The target is Activator of Hsp90 ATPase homologue 1/2-like C-terminal domain-containing protein.

Target sequence: MTEPLVVRREVQIAAPPATVFAFLTDPEKIMSWMGAEAATEPRPGGLYLIKSVGRRNTARGEFREVIPVHRLAYSFGWEGGEEVPPGSSLIEIDLVDHDGGTLLRMTHSGLPNEGQCAAHARGWTHYLGRLAIAAAGGNPGPDQGAATADT

Starting minibinder sequence: SEYRRYLAQKMYEFFDEQFEEFKKSGLTLEEAVKKFKKKAKKKFKELLKELAKDPKIAEEQKGFTEDDKKAFLDYMAYVFEQDIKKYLKKKQ

Predicted starting complex, target first:
């Protein structure tokens, strides 16, 4: 058996878990830090859908687990994508009360190769930084896509 | 924790029951959400009491703050309201 290819990220956010959870589940709040369009049904079996800025890509998934305030998990992939199609990977997020705010722990698993891990890791670093700003009440500015942030 | 997972599972079962009752009820959006909030709060307190009969879980529940409990219930009500709006839009 090959070892699973996994992206792991942690970020401390200056907001309580309930606030961070809302920025992960409410489409209006999601769009403050990621994407041009979001549609979510944040309950087990519900839709997760984000259209990227420029509408070049659509991320699609299904919520697998929603433990209000503290944990969510959803399947993930890119519509029309060959390497990471919808359903091919899993995102898991835990929110822990920590240092007067939230420690967010993210695991993205099921990615097919190291190239896809590196690309998604760069995207997660970029967007989790924007999430931390937005959830804390700041303004991360307009989403210009992960490609402009990689440099 | 496993008890939070069980609690969420039972509250989603309750949620589904309430949504099916709503579909038969003739209630407005506002009436249905208000009714759900009252019943969900009661169900939630019942479940926490039942779980607390195990002393280990009673100790773990001390870390489940009143703010967390409120946020849990607020989240459930939010999702219930969104589901009703979606259901009513489809019926138009």
């Amino acid at each position: 058996m090959t070892e699973p290819l996994v992206v792991r990220r942690e970020v401390q956010i200056a907001a309580p878990p309930a606030t961070v959870f809302a920025f992960l589940t409410d489409p209006e709040k999601i769009m403050s830090w990621m994407g041009a369009e979001a549609a979510t049904e944040p309950r087990p079996g519900g839709l997760y859908l984000i259209k990227s800025v420029g509408r070049r890509n659509t991320a699609r998934g299904e919520f697998r687990e929603v433990i209000p305030v503290h944990r969510l998990a959803y399947s993930f992939g890119w519509e029309g994508g060959e390497e990471v199609p919808p359903g091919s990977s899993l995102i898991e997020i835990d929110l822990v009360d920590h240092d007067g705010g939230t420690l967010l722990r993210m695991t993205h698993s099921g990615l097919p190769n190291e190239g896809q891990c590196a690309a998604h890791a760069r995207g997660w670093t970029h967007y989790l930084g924007r999430l931390a700003i937005a959830a804390a009440g700041g303004n991360p500015g307009p989403d210009q896509g992960a490609a402009t942030a990689d440099t | 924790s496993e008890y939070r997972r069980y609690l969420a599972q039972k509250m989603y079962e309750f949620f589904d029951e309430q949504f099916e009752e709503f579909k038969k009820s003739g209630l407005t959006l506002e009436e249905a959400v208000k009714k759900f909030k009252k019943k969900a709060k009661k169900k939630f307190k019942e479940l926490l009491k039942e779980l607390a009969k195990d002393p280990k879980i009673a100790e773990e529940q001390k870390g489940f703050t009143e703010d967390d409990k409120k946020a849990f219930l607020d989240y459930m009500a939010y999702v219930f309201e969104q589901d009703i709006k979606k259901y009513l839009k489809k019926k138009q």

All structures and binding changes described here are computational predictions, and none has been checked by measurement.

How does the binder substitution F72M change affinity for the target?

Result: It is predicted to lower affinity sharply. Phe72, on the binder's helix 4, rests against the target's Pro68, and methionine reaches the same residue. Since the contact survives, the likely difference is its quality: a flat aromatic ring fits against a proline ring in a way that a flexible chain may not reproduce. The starting design is retained.

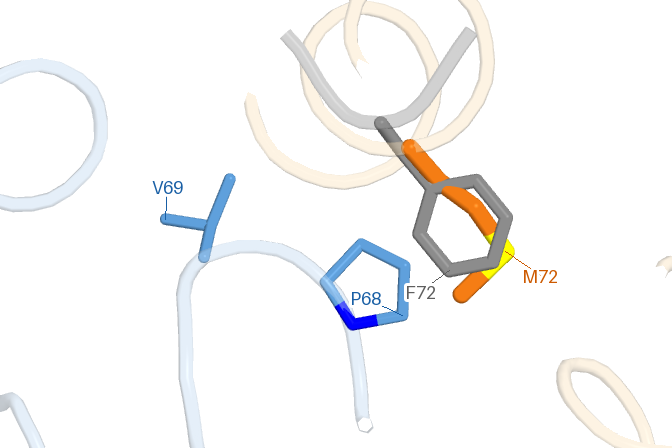
F72M beside the target's Pro68 and Val69, with the old side chain in gray, the new one in orange and target residues in blue. Here and below, any dashes link polar atoms that lie close in one sampled model; a bond that most other predictions lack is treated as absent in the text.

How would you characterise the impact of D68K on the bound state?

Result: The modelled bound state is stabilised. Asp68, on binder helix 4, touches the target's His70 but places a negative charge near the target's Asp97. Lysine gives up the histidine contact and forms a salt bridge with Asp97, so the gain plausibly comes from turning repulsion into attraction. The binder's Phe15 also comes into contact with target Arg43. This mutant becomes the best design so far.

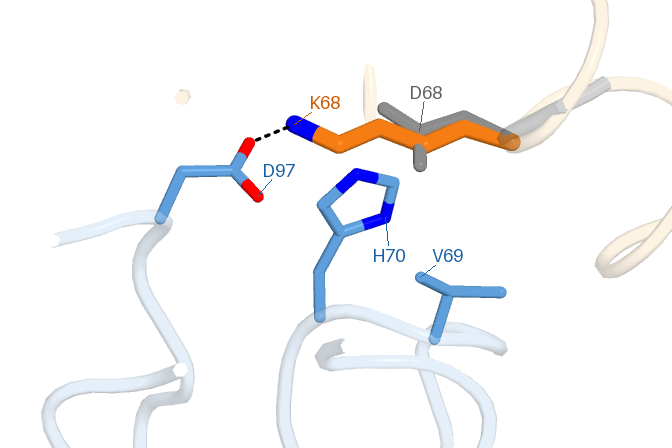
D68K with the target's Val69, His70 and Asp97.

How does a mutant carrying D16Y compare with the best design so far?

Result: It is expected to bind about equally well. Asp16, on binder helix 1, forms a salt bridge with target Arg43. Tyrosine instead lies against that arginine and hydrogen bonds to it and to the backbone of target Pro44. Meanwhile, the binder's Tyr12 and Tyr75 switch hydrogen bond partners. The gains and losses appear to cancel, and Asp16 stays.

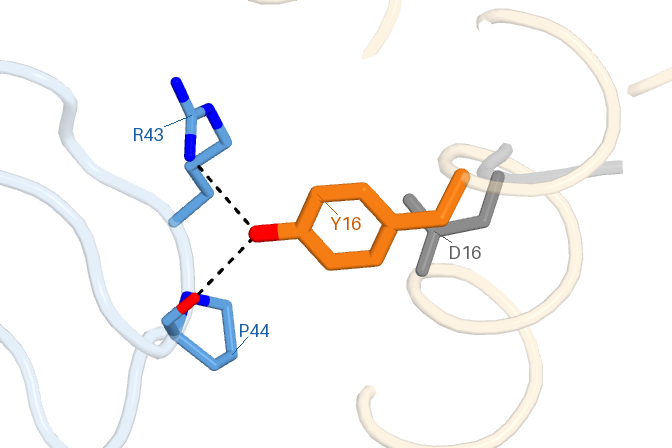
D16Y with the target's Arg43 and Pro44.

What effect does A71V have on binding to the target?

Result: Unfavourable, as predicted binding suffers. Ala71, on binder helix 4, only grazes the target's Ala18 and Val69. Valine makes fuller contact with both, while the binder's Phe15 loses touch with target Arg43. Its branched side chain is less suited to a helix and may also shift the fit, which could outweigh the added contact. Ala71 is kept.

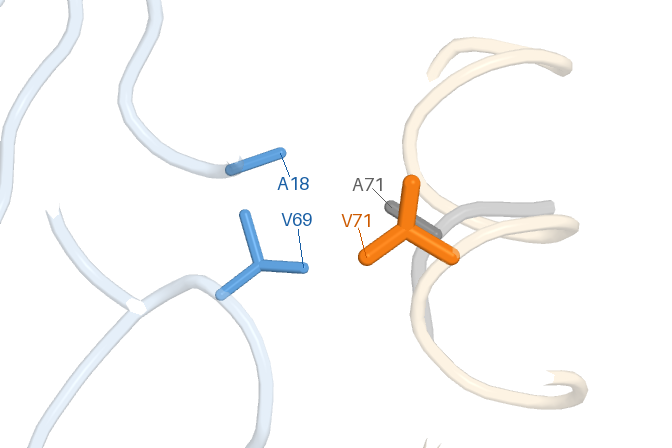
A71V with the target's Ala18 and Val69.

Does binding survive Y78N intact?

Result: Yes, predicted binding is essentially intact. Tyr78, on binder helix 4, merely brushes the target's Asp26, and asparagine makes no lasting contact with the target. The ring therefore seems to contribute little. The contact between binder Phe15 and target Arg43 disappears here too, suggesting that its loss alone does not explain the A71V result. Y78N is not carried forward.

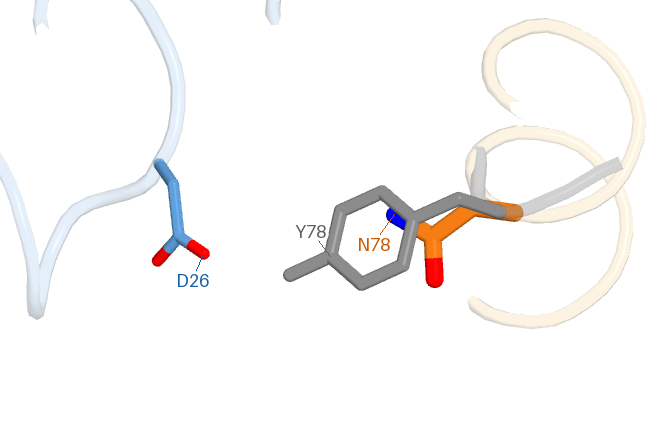
Y78N with the target's Asp26.

How does K68F change affinity for the target?

Result: It is predicted to lower affinity. Phenylalanine lies against the target's Val69 and His70 but cannot replace the lysine's salt bridge to target Asp97. Elsewhere, binder Ala8 parts from target Ile67, and binder Phe64 from target His70. The new ring contacts apparently fail to repay these losses, so Lys68 stays.

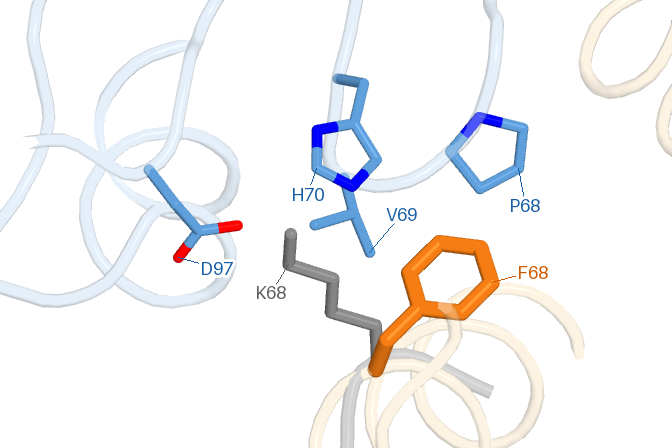
K68F with the target's Pro68, Val69, His70 and Asp97.

What is the impact of A8G on the bound state?

Result: The modelled bound state is destabilised. The methyl group of Ala8, on binder helix 1, sits against target Ile67, whereas glycine holds no steady contact. The binder's Tyr12 and Tyr75 also rearrange their interactions. Removing a small hydrophobic contact and making the helix more flexible could both contribute. Ala8 is retained.

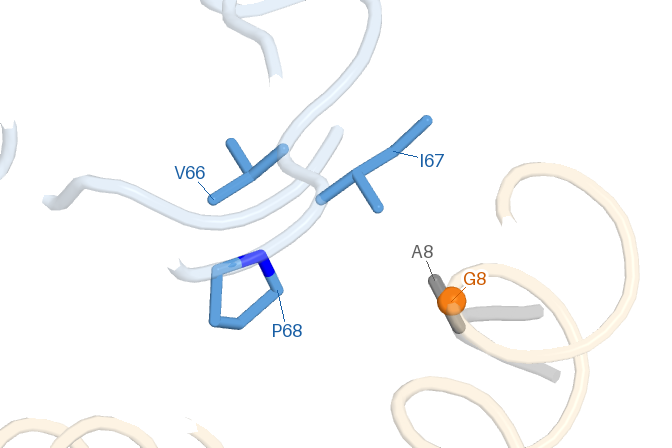
A8G with the target's Val66, Ile67 and Pro68.

How does the D16L mutant fare against the best design so far?

Result: It roughly matches it in predicted binding. Leucine gives up the salt bridge to target Arg43 and finds no stable partner in its place. Taken with D16Y, this suggests that binder position 16 is tolerant and that its salt bridge adds little, as is common for charge pairs exposed to water. Asp16 again stays.

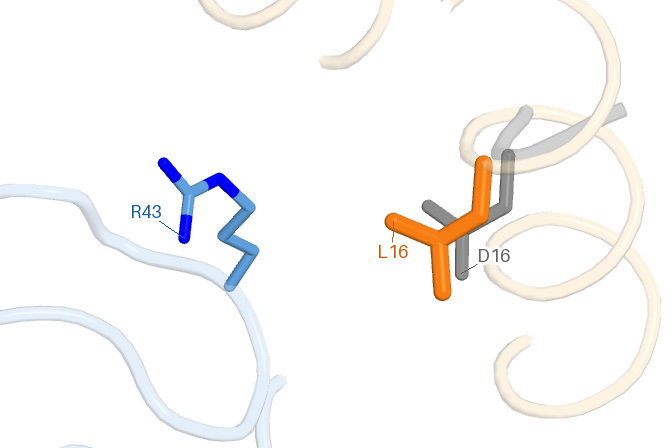
D16L with the target's Arg43.

How would you characterise the effect of K68Y on binding?

Result: Neutral, with computed binding about the same. Like phenylalanine, tyrosine trades the salt bridge to target Asp97 for contact with target Val69 and His70, and the binder's Ala8 and Phe64 again lose their contacts. The contacts do not explain why tyrosine fares better than phenylalanine, but the salt bridge is evidently not the only workable arrangement. Lys68 is kept.

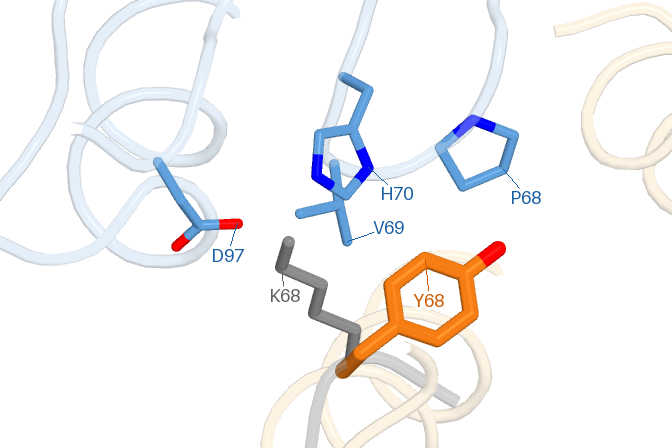
K68Y with the target's Pro68, Val69, His70 and Asp97.

Does binding survive K68G intact?

Result: No, it is predicted to weaken. Glycine loses the salt bridge to target Asp97 and only skims target Val69. Binder Tyr12 also loses its hydrogen bond to the backbone of target Val66, and binder Phe15 its contact with target Arg43. Since glycine is uncharged, the lysine probably offers more than relief from repulsion, whether through its salt bridge or its support of the helix. It remains in place.

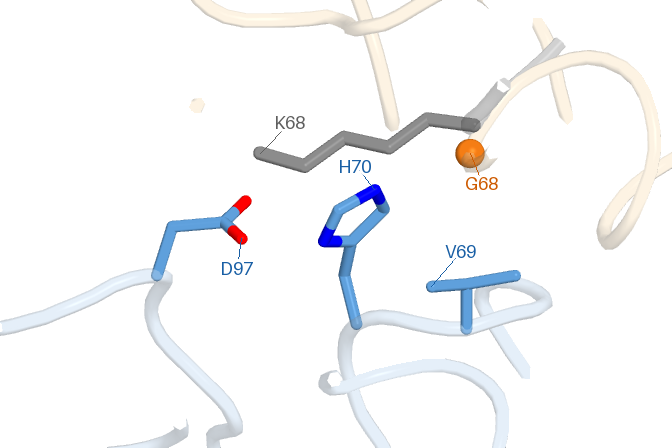
K68G with the target's Val69, His70 and Asp97.

How does R4L change affinity for the target?

Result: It is predicted to raise affinity. Arg4, on binder helix 1, leans on the target's His70, and leucine does the same. Elsewhere, binder Tyr75 gains contact with target Thr25, while binder Tyr12 loses its hydrogen bond to target Val66. These changes give no clear explanation, though a compact, uncharged side chain may cover the histidine at less cost than a long, charged one. R4L joins D68K in the best design so far.

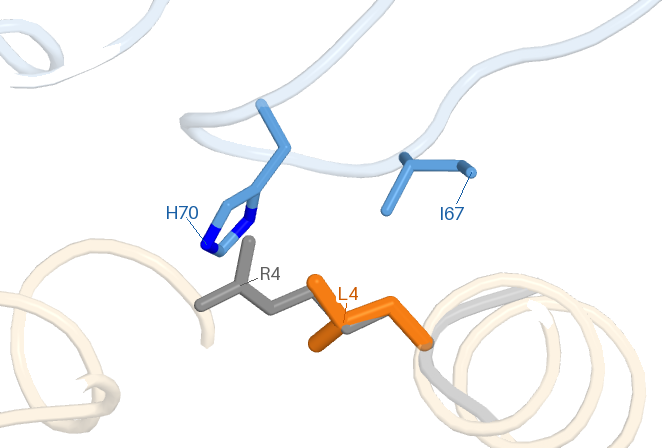
R4L with the target's Ile67 and His70.

How would you describe the impact of Y12W on the bound state?

Result: The computed bound state is stabilised. Tyr12, on binder helix 1, touches the target's Arg43, Pro44 and Val66. Tryptophan keeps these contacts and restores the hydrogen bond to the Val66 backbone. Its larger ring system probably covers this patch more fully while placing its NH within reach of the backbone carbonyl. Y12W is carried forward.

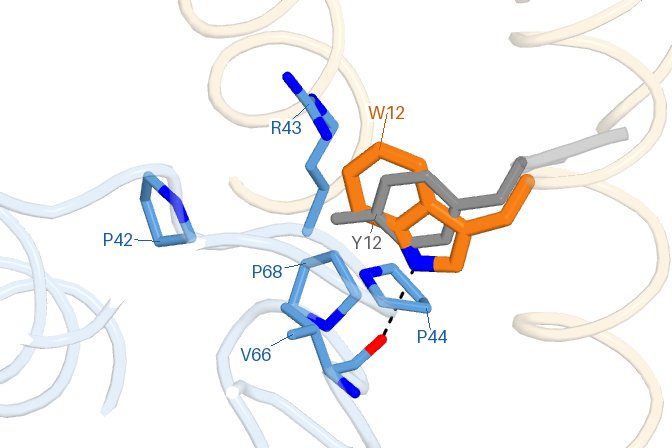
Y12W with target residues including Arg43, Pro44 and Val66.

How does the A71G mutant compare with the best design so far?

Result: It is expected to perform about as well. The binder's Ala71 makes only glancing contact with target Ala18 and Val69, and glycine retains just a light touch on Val69. There seems to be little interaction to lose. Because glycine also suits helices poorly, the earlier valine penalty now looks more like a matter of bulk or shape. Ala71 stays.

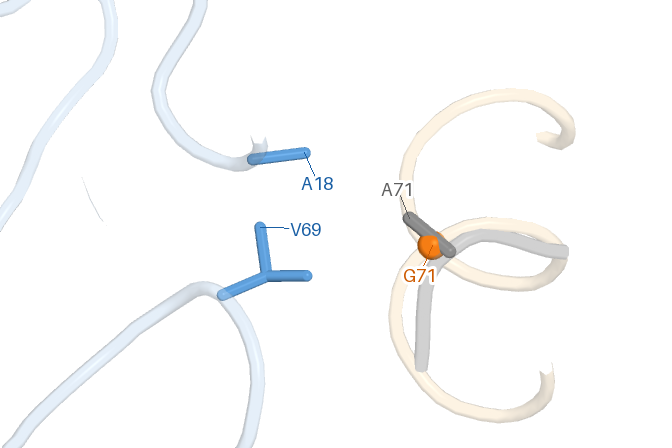
A71G with the target's Ala18 and Val69.

What effect does W12I have on binding to the target?

Result: Strongly unfavourable, with a large drop in predicted binding. Isoleucine reaches only the target's Pro44, losing the tryptophan's contacts with target Arg43 and Val66 and its backbone hydrogen bond. A salt bridge forms between binder Asp16 and target Arg43 but does not compensate. A short, branched side chain seems unable to span the patch that tyrosine and tryptophan cover. Trp12 is retained.

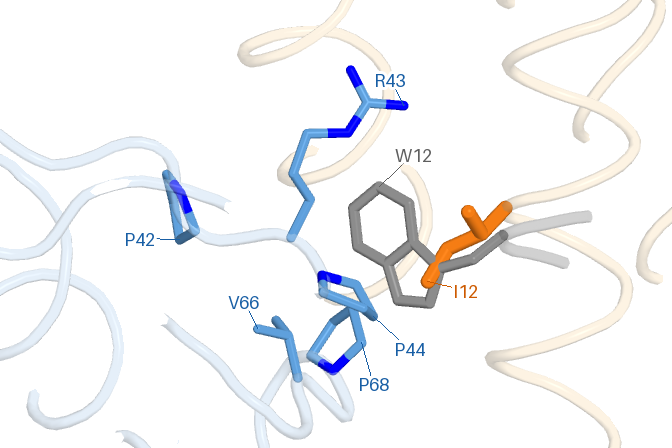
W12I with target residues including Arg43, Pro44 and Val66.

Does binding survive Y75H intact?

Result: Yes, and it is predicted to improve. Tyr75, on binder helix 4, nestles among the target's Phe21, Thr25, Pro42, Val66 and Pro68 and hydrogen bonds to the Pro42 backbone. Histidine keeps all of this except the Val66 contact, and the binder's Val79 now reaches target Pro42. The smaller ring may let the helix settle more snugly while still donating a hydrogen bond. Y75H is kept.

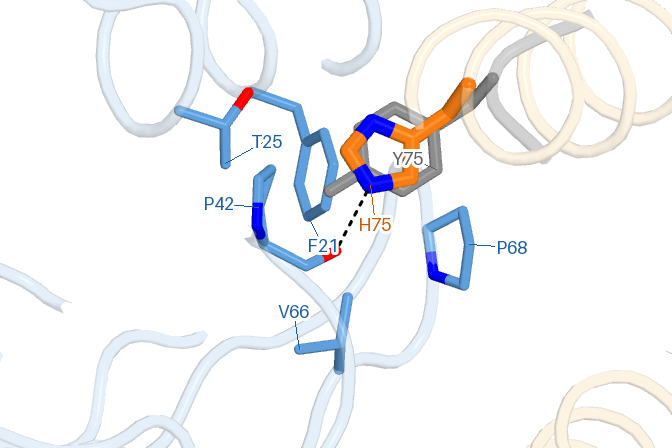
Y75H with the target's Phe21, Thr25, Pro42, Val66 and Pro68.

The best design overall is R4L/Y12W/D68K/Y75H, which has a confidently modelled interface and is predicted to bind far better than the start.

Final sequence: SEYLRYLAQKMWEFFDEQFEEFKKSGLTLEEAVKKFKKKAKKKFKELLKELAKDPKIAEEQKGFTEDKKKAFLDHMAYVFEQDIKKYLKKKQ

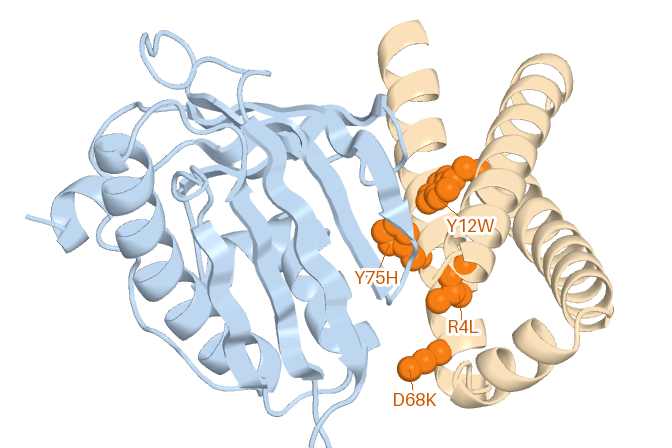
The whole final complex, with the target in pale blue, the binder in pale orange and the R4L/Y12W/D68K/Y75H side chains as orange spheres.

Against this target, the predictions favour a binder that presents rings from helices 1 and 4. Binder position 12 does best with tryptophan, which spans target Arg43, Pro44 and Val66 and hydrogen bonds to the backbone. Position 72 prefers phenylalanine against target Pro68, and position 75 a compact ring that can hydrogen bond to target Pro42. Smaller nonpolar contacts support these, with binder Leu4 on target His70 and binder Ala8 on target Ile67.

At binder position 68, the predictions favour lysine facing target Asp97, with tyrosine a comparable alternative. The binder's Arg5, Asp83 and Lys86 pair with the target's Glu65, Arg43 and Glu41, respectively, though no mutant tests their importance. Binder positions 16 and 78 tolerate the substitutions tried. The largest predicted penalties come from replacing the ring at position 12 with isoleucine or at 72 with methionine. Glycine at 8, valine at 71, and aspartate, glycine or phenylalanine at 68 are also best avoided.